The binder, a nanobody, covers a mixed surface on a Pseudomonadota regulator of ribonuclease activity B domain-containing protein: strands bearing acidic and hydrophobic side chains, neighbouring helical segments and a loop near the C-terminus.

Target sequence: MSLNLPLVDEARLAAEWEADKAVLANLAANGDVARIARPVDVSFKGSEKDFERVLTIASQFGFVELDREEDEDGDLFLFLECEQPVDEQSIRALTRKCLQIEILCGVEYDGWGCEARTGGVH

Starting binder: EVQLVESGGGLVQPGRSLTLSCAASGFKRRITHTGWYRQAPGKQRELVAAIIRSKIIYADSVKGRFTISRDNAKNSIYLQMNSLRPEDTALYYCAAFGIGRGGEWYWGQGTQVTVSS

The two are predicted to dock like this:
């Protein structure tokens, strides 16, 4: 039994990819090997009520709950995590998942982050 | 403007200790991923130790000898290096990343650690 996943605005996906491209380029310039799987964290801004809604479906997207945070302006954030590479295909798929959660749960996708993973050659 | 500035490197004999410091400034968001990386001449940059929120990770080669820590009040990240070996000789870089759209990894310029008798 699968979720009925909403269509995501392709213009929004393209805009997110332009921003993510710069992040991936910076990681690669500093020795990151994109194909290495690592913990990847995502952030959503919203209300406590909406976060509870996110958590009811998070595992179906491959996410686990990590943490919640309130910033200096009083805005609330929910952090989730999954294990994946950070190559172009993987990050674009990640963005689509997060934008689907945004639509389903009424939260705002706030971006992603990960540690750099360097590796050996050969 | 985000800056990371490493200090504390130097020349030491095998078996001695050093503490590296990384002063972070200019961050608008919480730093969620921090770490120390190193690069020896002719080798790839490799992870030494990282803090990911509350989880701490060490490279196998330094586990038990090195300790990473963070002082959020001072916006500083430390690497305590004990029982140094010639194989630890490298340029040590501090790195940090805050989650967000258009976020970037930030890297320091590095501080040299040389372990030689």
């Amino acid at each position: 039994m699968s979720l009925n996943l909403p269509l995501v605005d392709e213009a929004r996906l393209a805009a997110e990819w332009e921003a993510d491209k710069a992040v991936l380029a910076n990681l690669a310039a500093n020795g990151d090997v994109a194909r290495i799987a690592r913990p990847v964290d995502v952030s959503f801004k919203g209300s406590e009520k909406d976060f509870e809604r996110v958590l009811t479906i998070a595992s179906q997207f491959g996410f686990v709950e990590l943490d919640r945070e309130e910033d200096e302006d009083g805005d609330l954030f929910l952090f989730l995590e999954c294990e994946q590479p950070v190559d172009e295909q993987s990050i674009r798929a990640l963005t689509r998942k997060c934008l689907q959660i945004e639509i389903l749960c009424g939260v705002e996708y706030d971006g992603w982050g990960c540690e750099a993973r360097t590796g050996g050659v050969h | 403007e985000v800056q990371l500035v490493e200090s504390g490197g130097g020349l030491v004999q095998p078996g001695r200790s050093l503490t590296l410091s990384c002063a972070a400034s200019g961050f608008k968001r919480r730093i969620t991923h921090t770490g120390w990386y190193r690069q020896a001449p002719g080798k790839q940059r490799e992870l030494v130790a990282a803090i990911i929120r509350s989880k701490i990770i060490y490279a196998d080669s330094v586990k038990g000898r090195f300790t990473i820590s963070r002082d959020n009040a001072k916006n500083s990240i430390y690497l305590q290096m004990n029982s140094l070996r010639p194989e630890d000789t490298a340029l040590y870089y501090c790195a940090a990343f805050g989650i967000g759209r258009g976020g970037e990894w930030y890297w320091g310029q590095g501080t040299q650690v040389t372990v030689s008798s």

All structures and outcomes here come from computation, not experiment. Numbering runs sequentially along each chain, without an antibody scheme. Each step mutates the current lead, initially the starting binder.

## Step 1: I57N

Binder Ile57, in CDR2, only grazes target Glu115. The mutation scores above the start and becomes the current lead. Asn57 also makes little contact. A polar side chain may suit this acidic neighbour, but the contacts do not explain the gain.

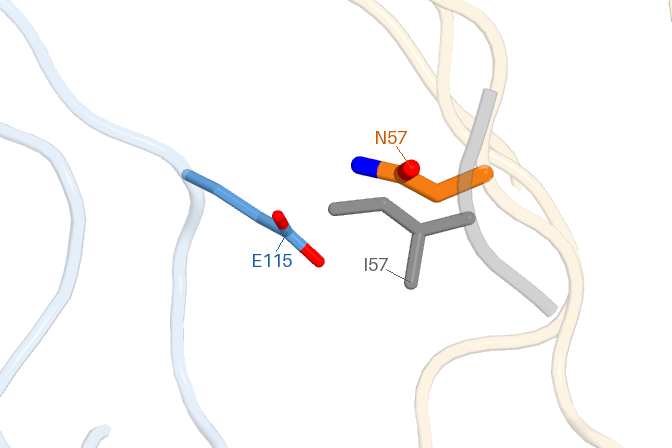
I57N beside target Glu115, with the old side chain gray, the new one orange and the target blue. In every panel, a dashed line is a polar contact in that particular model; the text goes by what most predictions agree on, which may be fewer bonds.

## Step 2: R53F

In the current lead, CDR2's Arg53 lies against target Asp41, Leu66 and Phe79. Phenylalanine is expected to help greatly and is carried forward. It keeps those contacts and adds target Asp67, suggesting that the patch around Leu66 and Phe79 prefers a nonpolar partner.

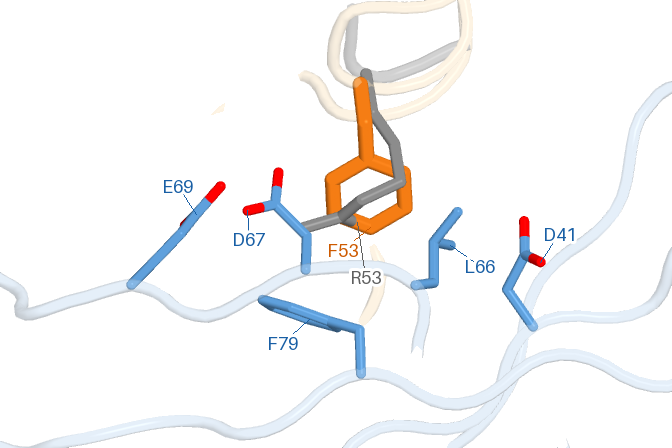
R53F with target Asp41, Leu66, Asp67 and Phe79.

## Step 3: F53G

Binder Phe53 covers target Asp41, Leu66, Asp67 and Phe79. Glycine scores far below it, so Phe53 stays. Gly53 has no stable contact, and binder Ile99 loses some packing too. The hydrophobic patch is probably left uncovered.

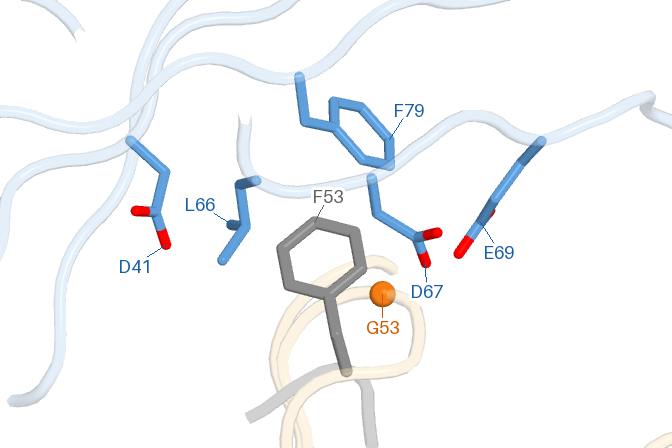
F53G with target Asp41, Leu66, Asp67 and Phe79.

## Step 4: R29F

Arg29, in CDR1, forms a salt bridge with target Asp110. This mutation is expected to hurt badly and is dropped. Phe29 makes only a backbone hydrogen bond to target Glu72, while binder Lys28 pairs with target Asp71 and Asp73. Removing the charge may let CDR1 settle elsewhere.

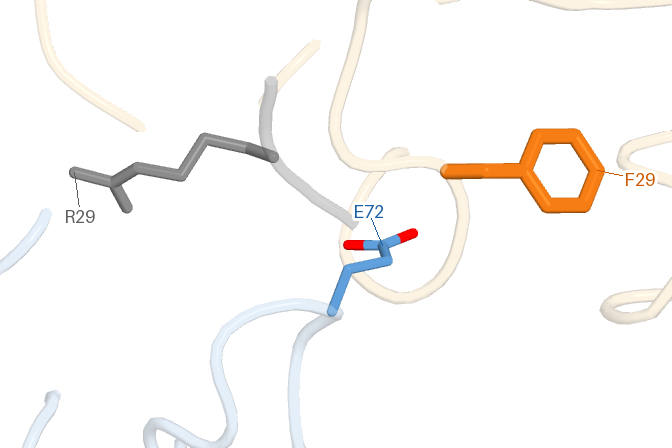
R29F near target Glu72, with the old binder overlaid on the new pose.

## Step 5: F53V

Valine replaces the binder ring resting on target Asp41, Leu66, Asp67 and Phe79. The variant scores about level with the current lead, which keeps Phe53. Val53 meets target Asp67, Glu69 and Phe79, so a smaller hydrophobic group apparently suffices.

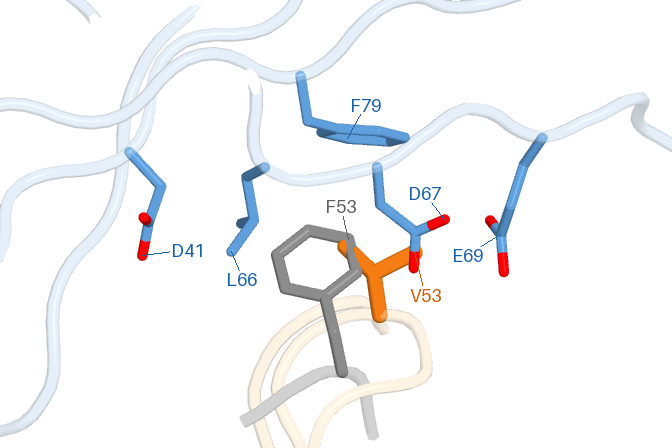
F53V with target Leu66, Asp67, Glu69 and Phe79.

## Step 6: R101K

CDR3's Arg101 pairs with target Glu16 and contacts Asp110, but sits near the target's positive Arg12. Lysine is expected to make little difference, and Arg101 remains. Lys101 merely brushes Asp110; lost attraction and relieved repulsion may cancel.

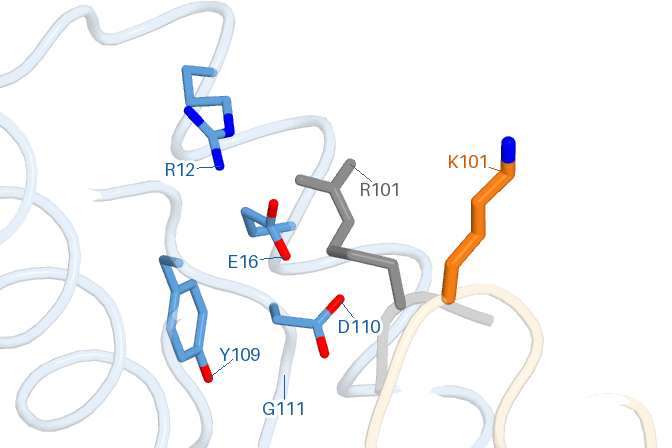
R101K with target Arg12, Glu16 and Asp110.

## Step 7: I52R

Ile52, in CDR2, leans on target Glu115. With arginine, the design scores far above the current lead and replaces it. Arg52 lies against target Pro39 and Asp41 and forms salt bridges with Asp41 and Glu81. Matching this acidic pair likely drives the gain.

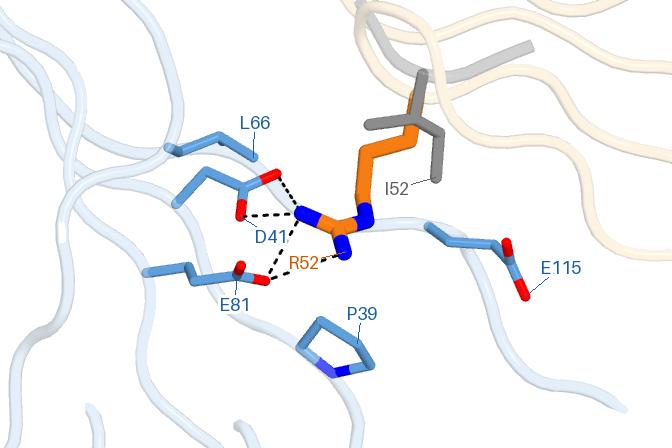
I52R with target Pro39, Asp41, Glu81 and Glu115.

## Step 8: R52K

Binder Arg52 bridges target Asp41 and Glu81 and touches Pro39. Lysine scores far below it and is not kept. Lys52 retains the salt bridges but loses Pro39. Charge alone seems insufficient: arginine's flat guanidinium group may pack and hydrogen-bond better here.

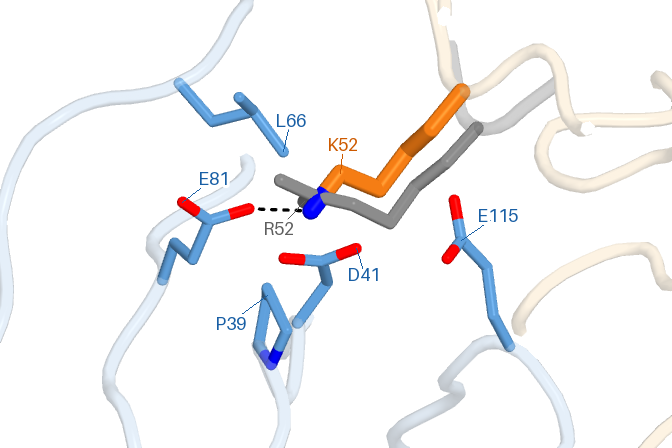
R52K with target Pro39, Asp41 and Glu81.

## Step 9: R52Y

Tyrosine takes the place of the same binder arginine at target Pro39, Asp41 and Glu81. It is expected to hurt severely, so Arg52 stays. Tyr52 only skims target Pro39, Glu81 and Glu115, presumably leaving the acidic pair short of a partner.

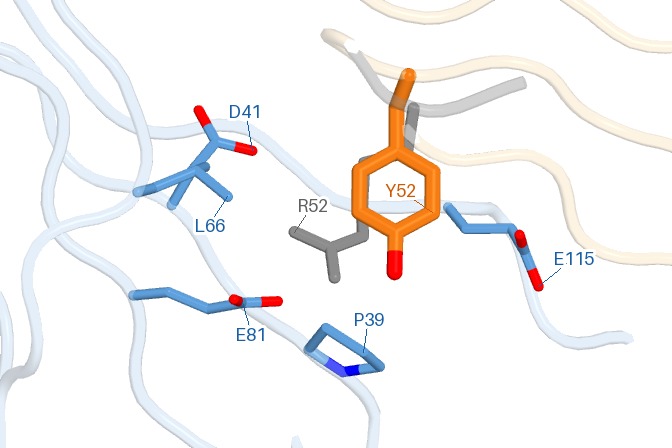
R52Y with target Pro39, Asp41, Glu81 and Glu115.

## Step 10: H33L

His33, in CDR1, hydrogen-bonds to target Asp41 and fits against Gly113 and Cys114. The leucine variant scores far below the current lead and is set aside. Leu33 contacts only target Glu115, suggesting that this position needs a polar group able to engage Asp41.

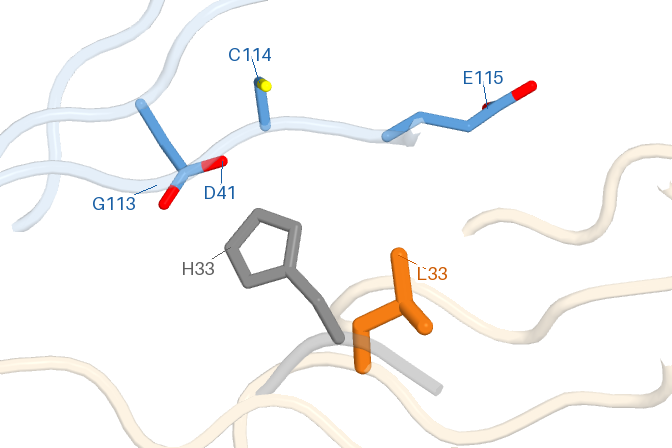
H33L with target Asp41, Gly113, Cys114 and Glu115.

## Step 11: H33R

Binder His33 links target Asp41 with the loop at Gly113 and Cys114. Arginine is expected to hurt greatly, and His33 remains. Arg33 touches Cys114 and forms a salt bridge with Asp41, but binder Arg52 loses its own bridge there. The arginines may compete for that carboxylate.

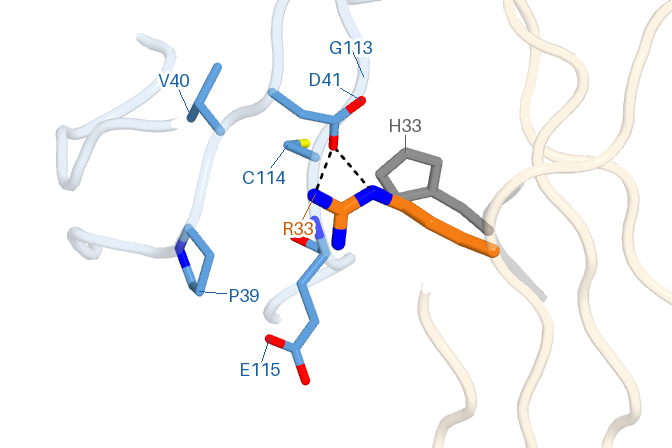
H33R with target Asp41, Gly113 and Cys114.

## Step 12: W105R

CDR3's Trp105 rests on target Leu27 and makes a backbone hydrogen bond to Asn26. Arginine scores far below it, leaving the current lead unchanged. Arg105 still touches both and hydrogen-bonds to the backbone of target Cys114, but a flexible, charged chain probably covers Leu27 less well than a ring.

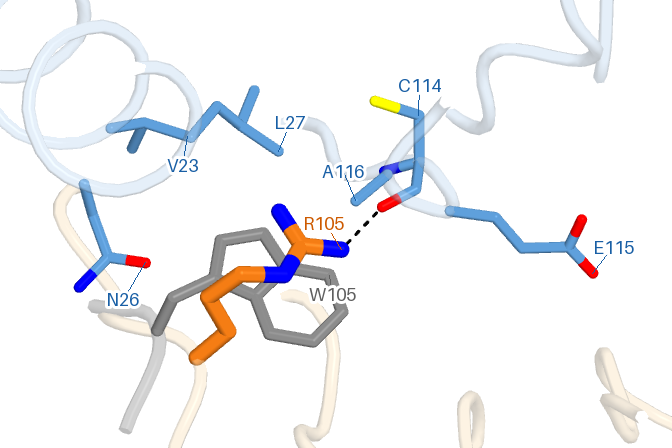
W105R with target Asn26, Leu27 and Cys114.

## Step 13: R29L

Leucine replaces binder Arg29, the partner of target Asp110. The mutation is expected to hurt substantially and is discarded. Leu29 finds no lasting contact. Together with R29F, this suggests that a positive side chain matters here, although the salt bridge disappears without penalty in steps 1 and 5 and cannot be the whole explanation.

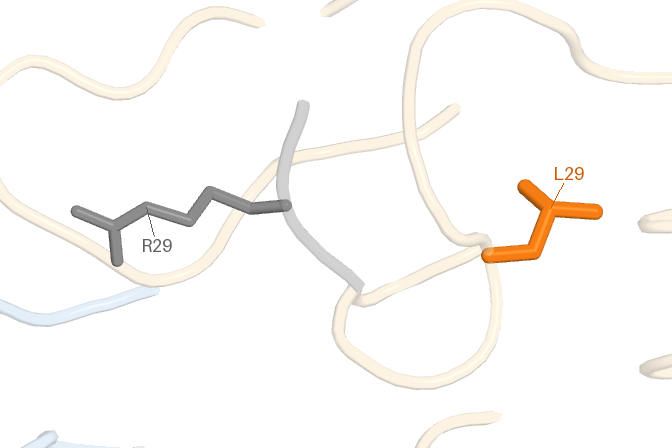
R29L with the old binder overlaid on the new pose and no target residue near enough to draw.

## Step 14: W105T

Binder Trp105 sits against target Asn26 and Leu27. Threonine scores far below it and is not adopted. Thr105 scarcely reaches either residue, and binder His33 and Phe53 lose some packing. The side chain is likely too short for this helical surface.

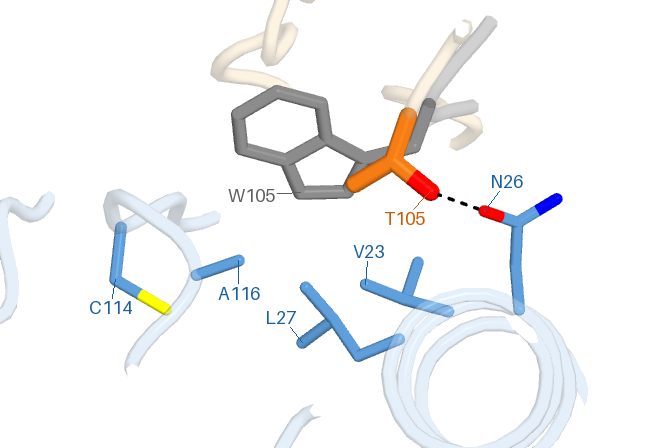
W105T with target Val23, Asn26 and Leu27.

## Step 15: W105Y

Tyrosine replaces the binder tryptophan at target Asn26 and Leu27. The two score about the same, and Trp105 stays. Tyr105 preserves those contacts, adds target Val23 and Cys114, and hydrogen-bonds to the Cys114 backbone. Either aromatic ring seems adequate.

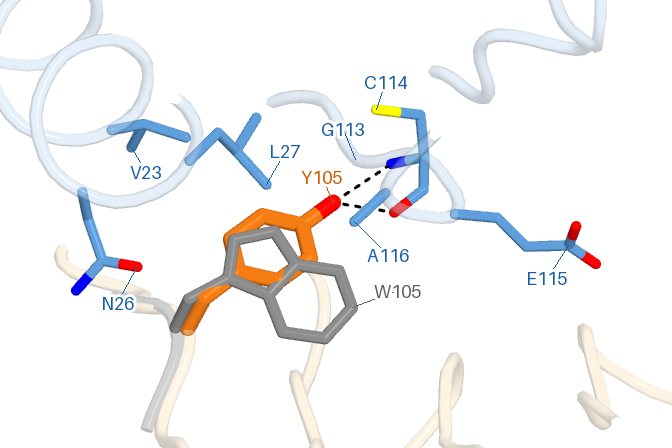
W105Y with target Val23, Asn26, Leu27 and Cys114.

## Step 16: I99F

Ile99, in CDR3, nestles among target Asp41, Ser43, Phe79, Trp112 and Gly113. Phenylalanine is expected neither to help nor to hurt, so Ile99 remains. Phe99 keeps these neighbours and adds target Gly111. Lost packing by binder His33 and the loss of binder Arg29's salt bridge may offset the extra contact.

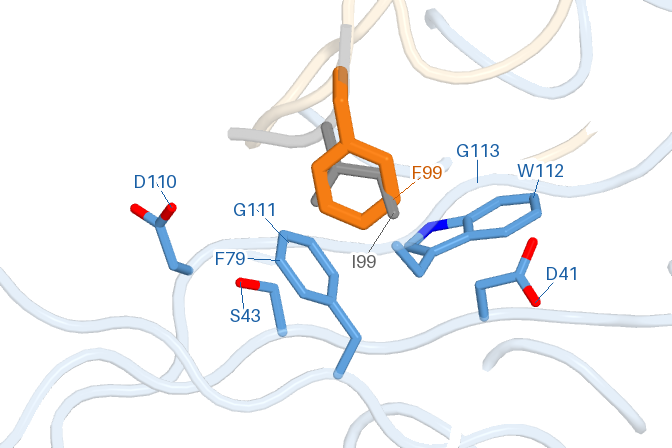
I99F with target Ser43, Phe79, Gly111 and Trp112.

## Step 17: H33Y

Binder His33 touches target Gly113 and Cys114 while hydrogen-bonding to Asp41. Tyrosine scores below it and is not kept. Tyr33 retains those contacts and adds hydrogen bonds to the Gly113 and Cys114 backbone, so its own contacts do not explain the loss. Its bulk may disturb the fit elsewhere, as binder Asn57 and Trp107 both lose contacts.

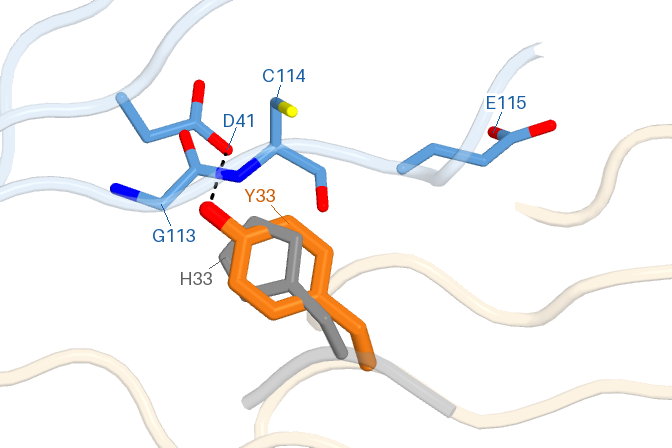
H33Y with target Asp41, Gly113 and Cys114.

## Step 18: K55R

CDR2's Lys55 lies along target Leu66. The mutation scores on a par with the current lead, which keeps Lys55. Arg55 trades that packing for a salt bridge with target Glu81, perhaps adding little because binder Arg52 already pairs with it.

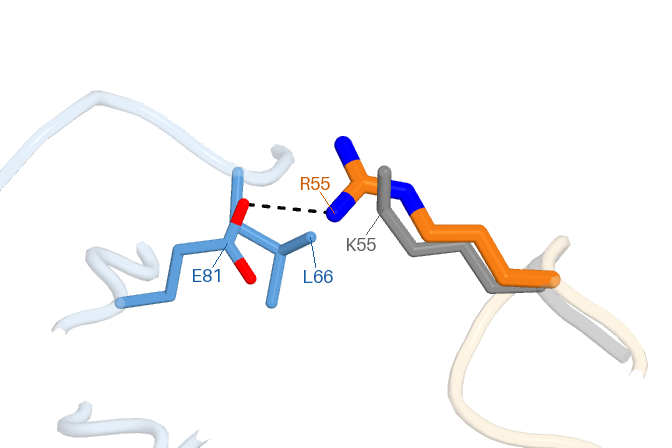
K55R with target Leu66 and Glu81.

## Step 19: F53W

Binder Phe53 contacts target Asp41, Leu66, Asp67 and Phe79. Tryptophan is expected to hurt, so Phe53 stays. Trp53 covers much the same patch and hydrogen-bonds to Asp41, but binder Lys55 comes away from Leu66. The larger ring may crowd the site.

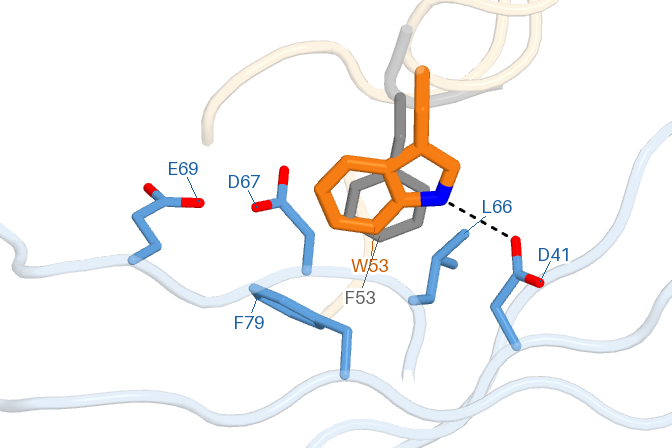
F53W with target Asp41, Leu66, Asp67 and Phe79.

## What the target wants

The best design overall is I57N+R53F+I52R, which scores far above the start and has a confidently predicted interface.

Final binder: EVQLVESGGGLVQPGRSLTLSCAASGFKRRITHTGWYRQAPGKQRELVAAIRFSKINYADSVKGRFTISRDNAKNSIYLQMNSLRPEDTALYYCAAFGIGRGGEWYWGQGTQVTVSS

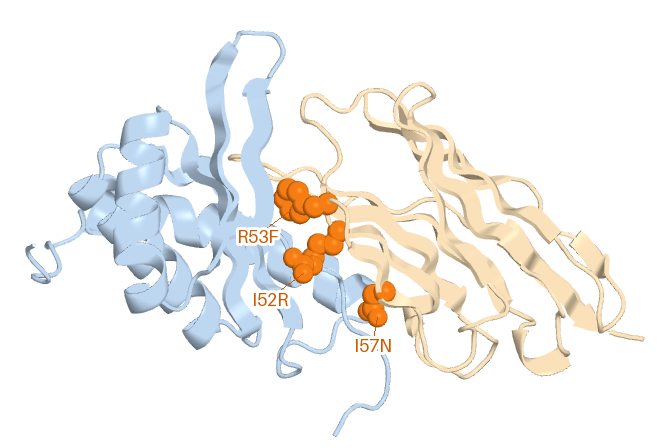
The final complex, with the target pale blue, the binder pale orange and side chains that differ from the start as orange spheres.

The predictions favor a precise polar fit around target Asp41. Binder position 52 needs arginine, spanning target Asp41 and Glu81; even lysine scores far below it. Binder position 33 does best with a compact histidine, which connects Asp41 to the target's C-terminal loop.

Nearby, they favor nonpolar cover of suitable size: phenylalanine or valine at binder position 53 against target Phe79, isoleucine or phenylalanine at 99 against target Phe79 and Trp112, and tryptophan or tyrosine at 105 against target Leu27.

Elsewhere on the binder, Arg29 is preferred opposite target Asp110, and so is Asn57, which hydrogen-bonds to target Glu115 in the final model. Binder positions 55 and 101 accept lysine or arginine. The binder's Arg30, Ala50 and Phe97 and its framework residues Tyr37, Arg45, Leu47 and Trp107 also contact the target, but their preferences are untested.

The predictions argue against hydrophobic replacements at binder position 29, leucine or bulkier residues at 33, glycine, arginine or tryptophan at 53, and a short or positively charged side chain at 105. Acidic as this surface is, added positive charge is expected to help only where its shape fits and it does not displace an existing partner.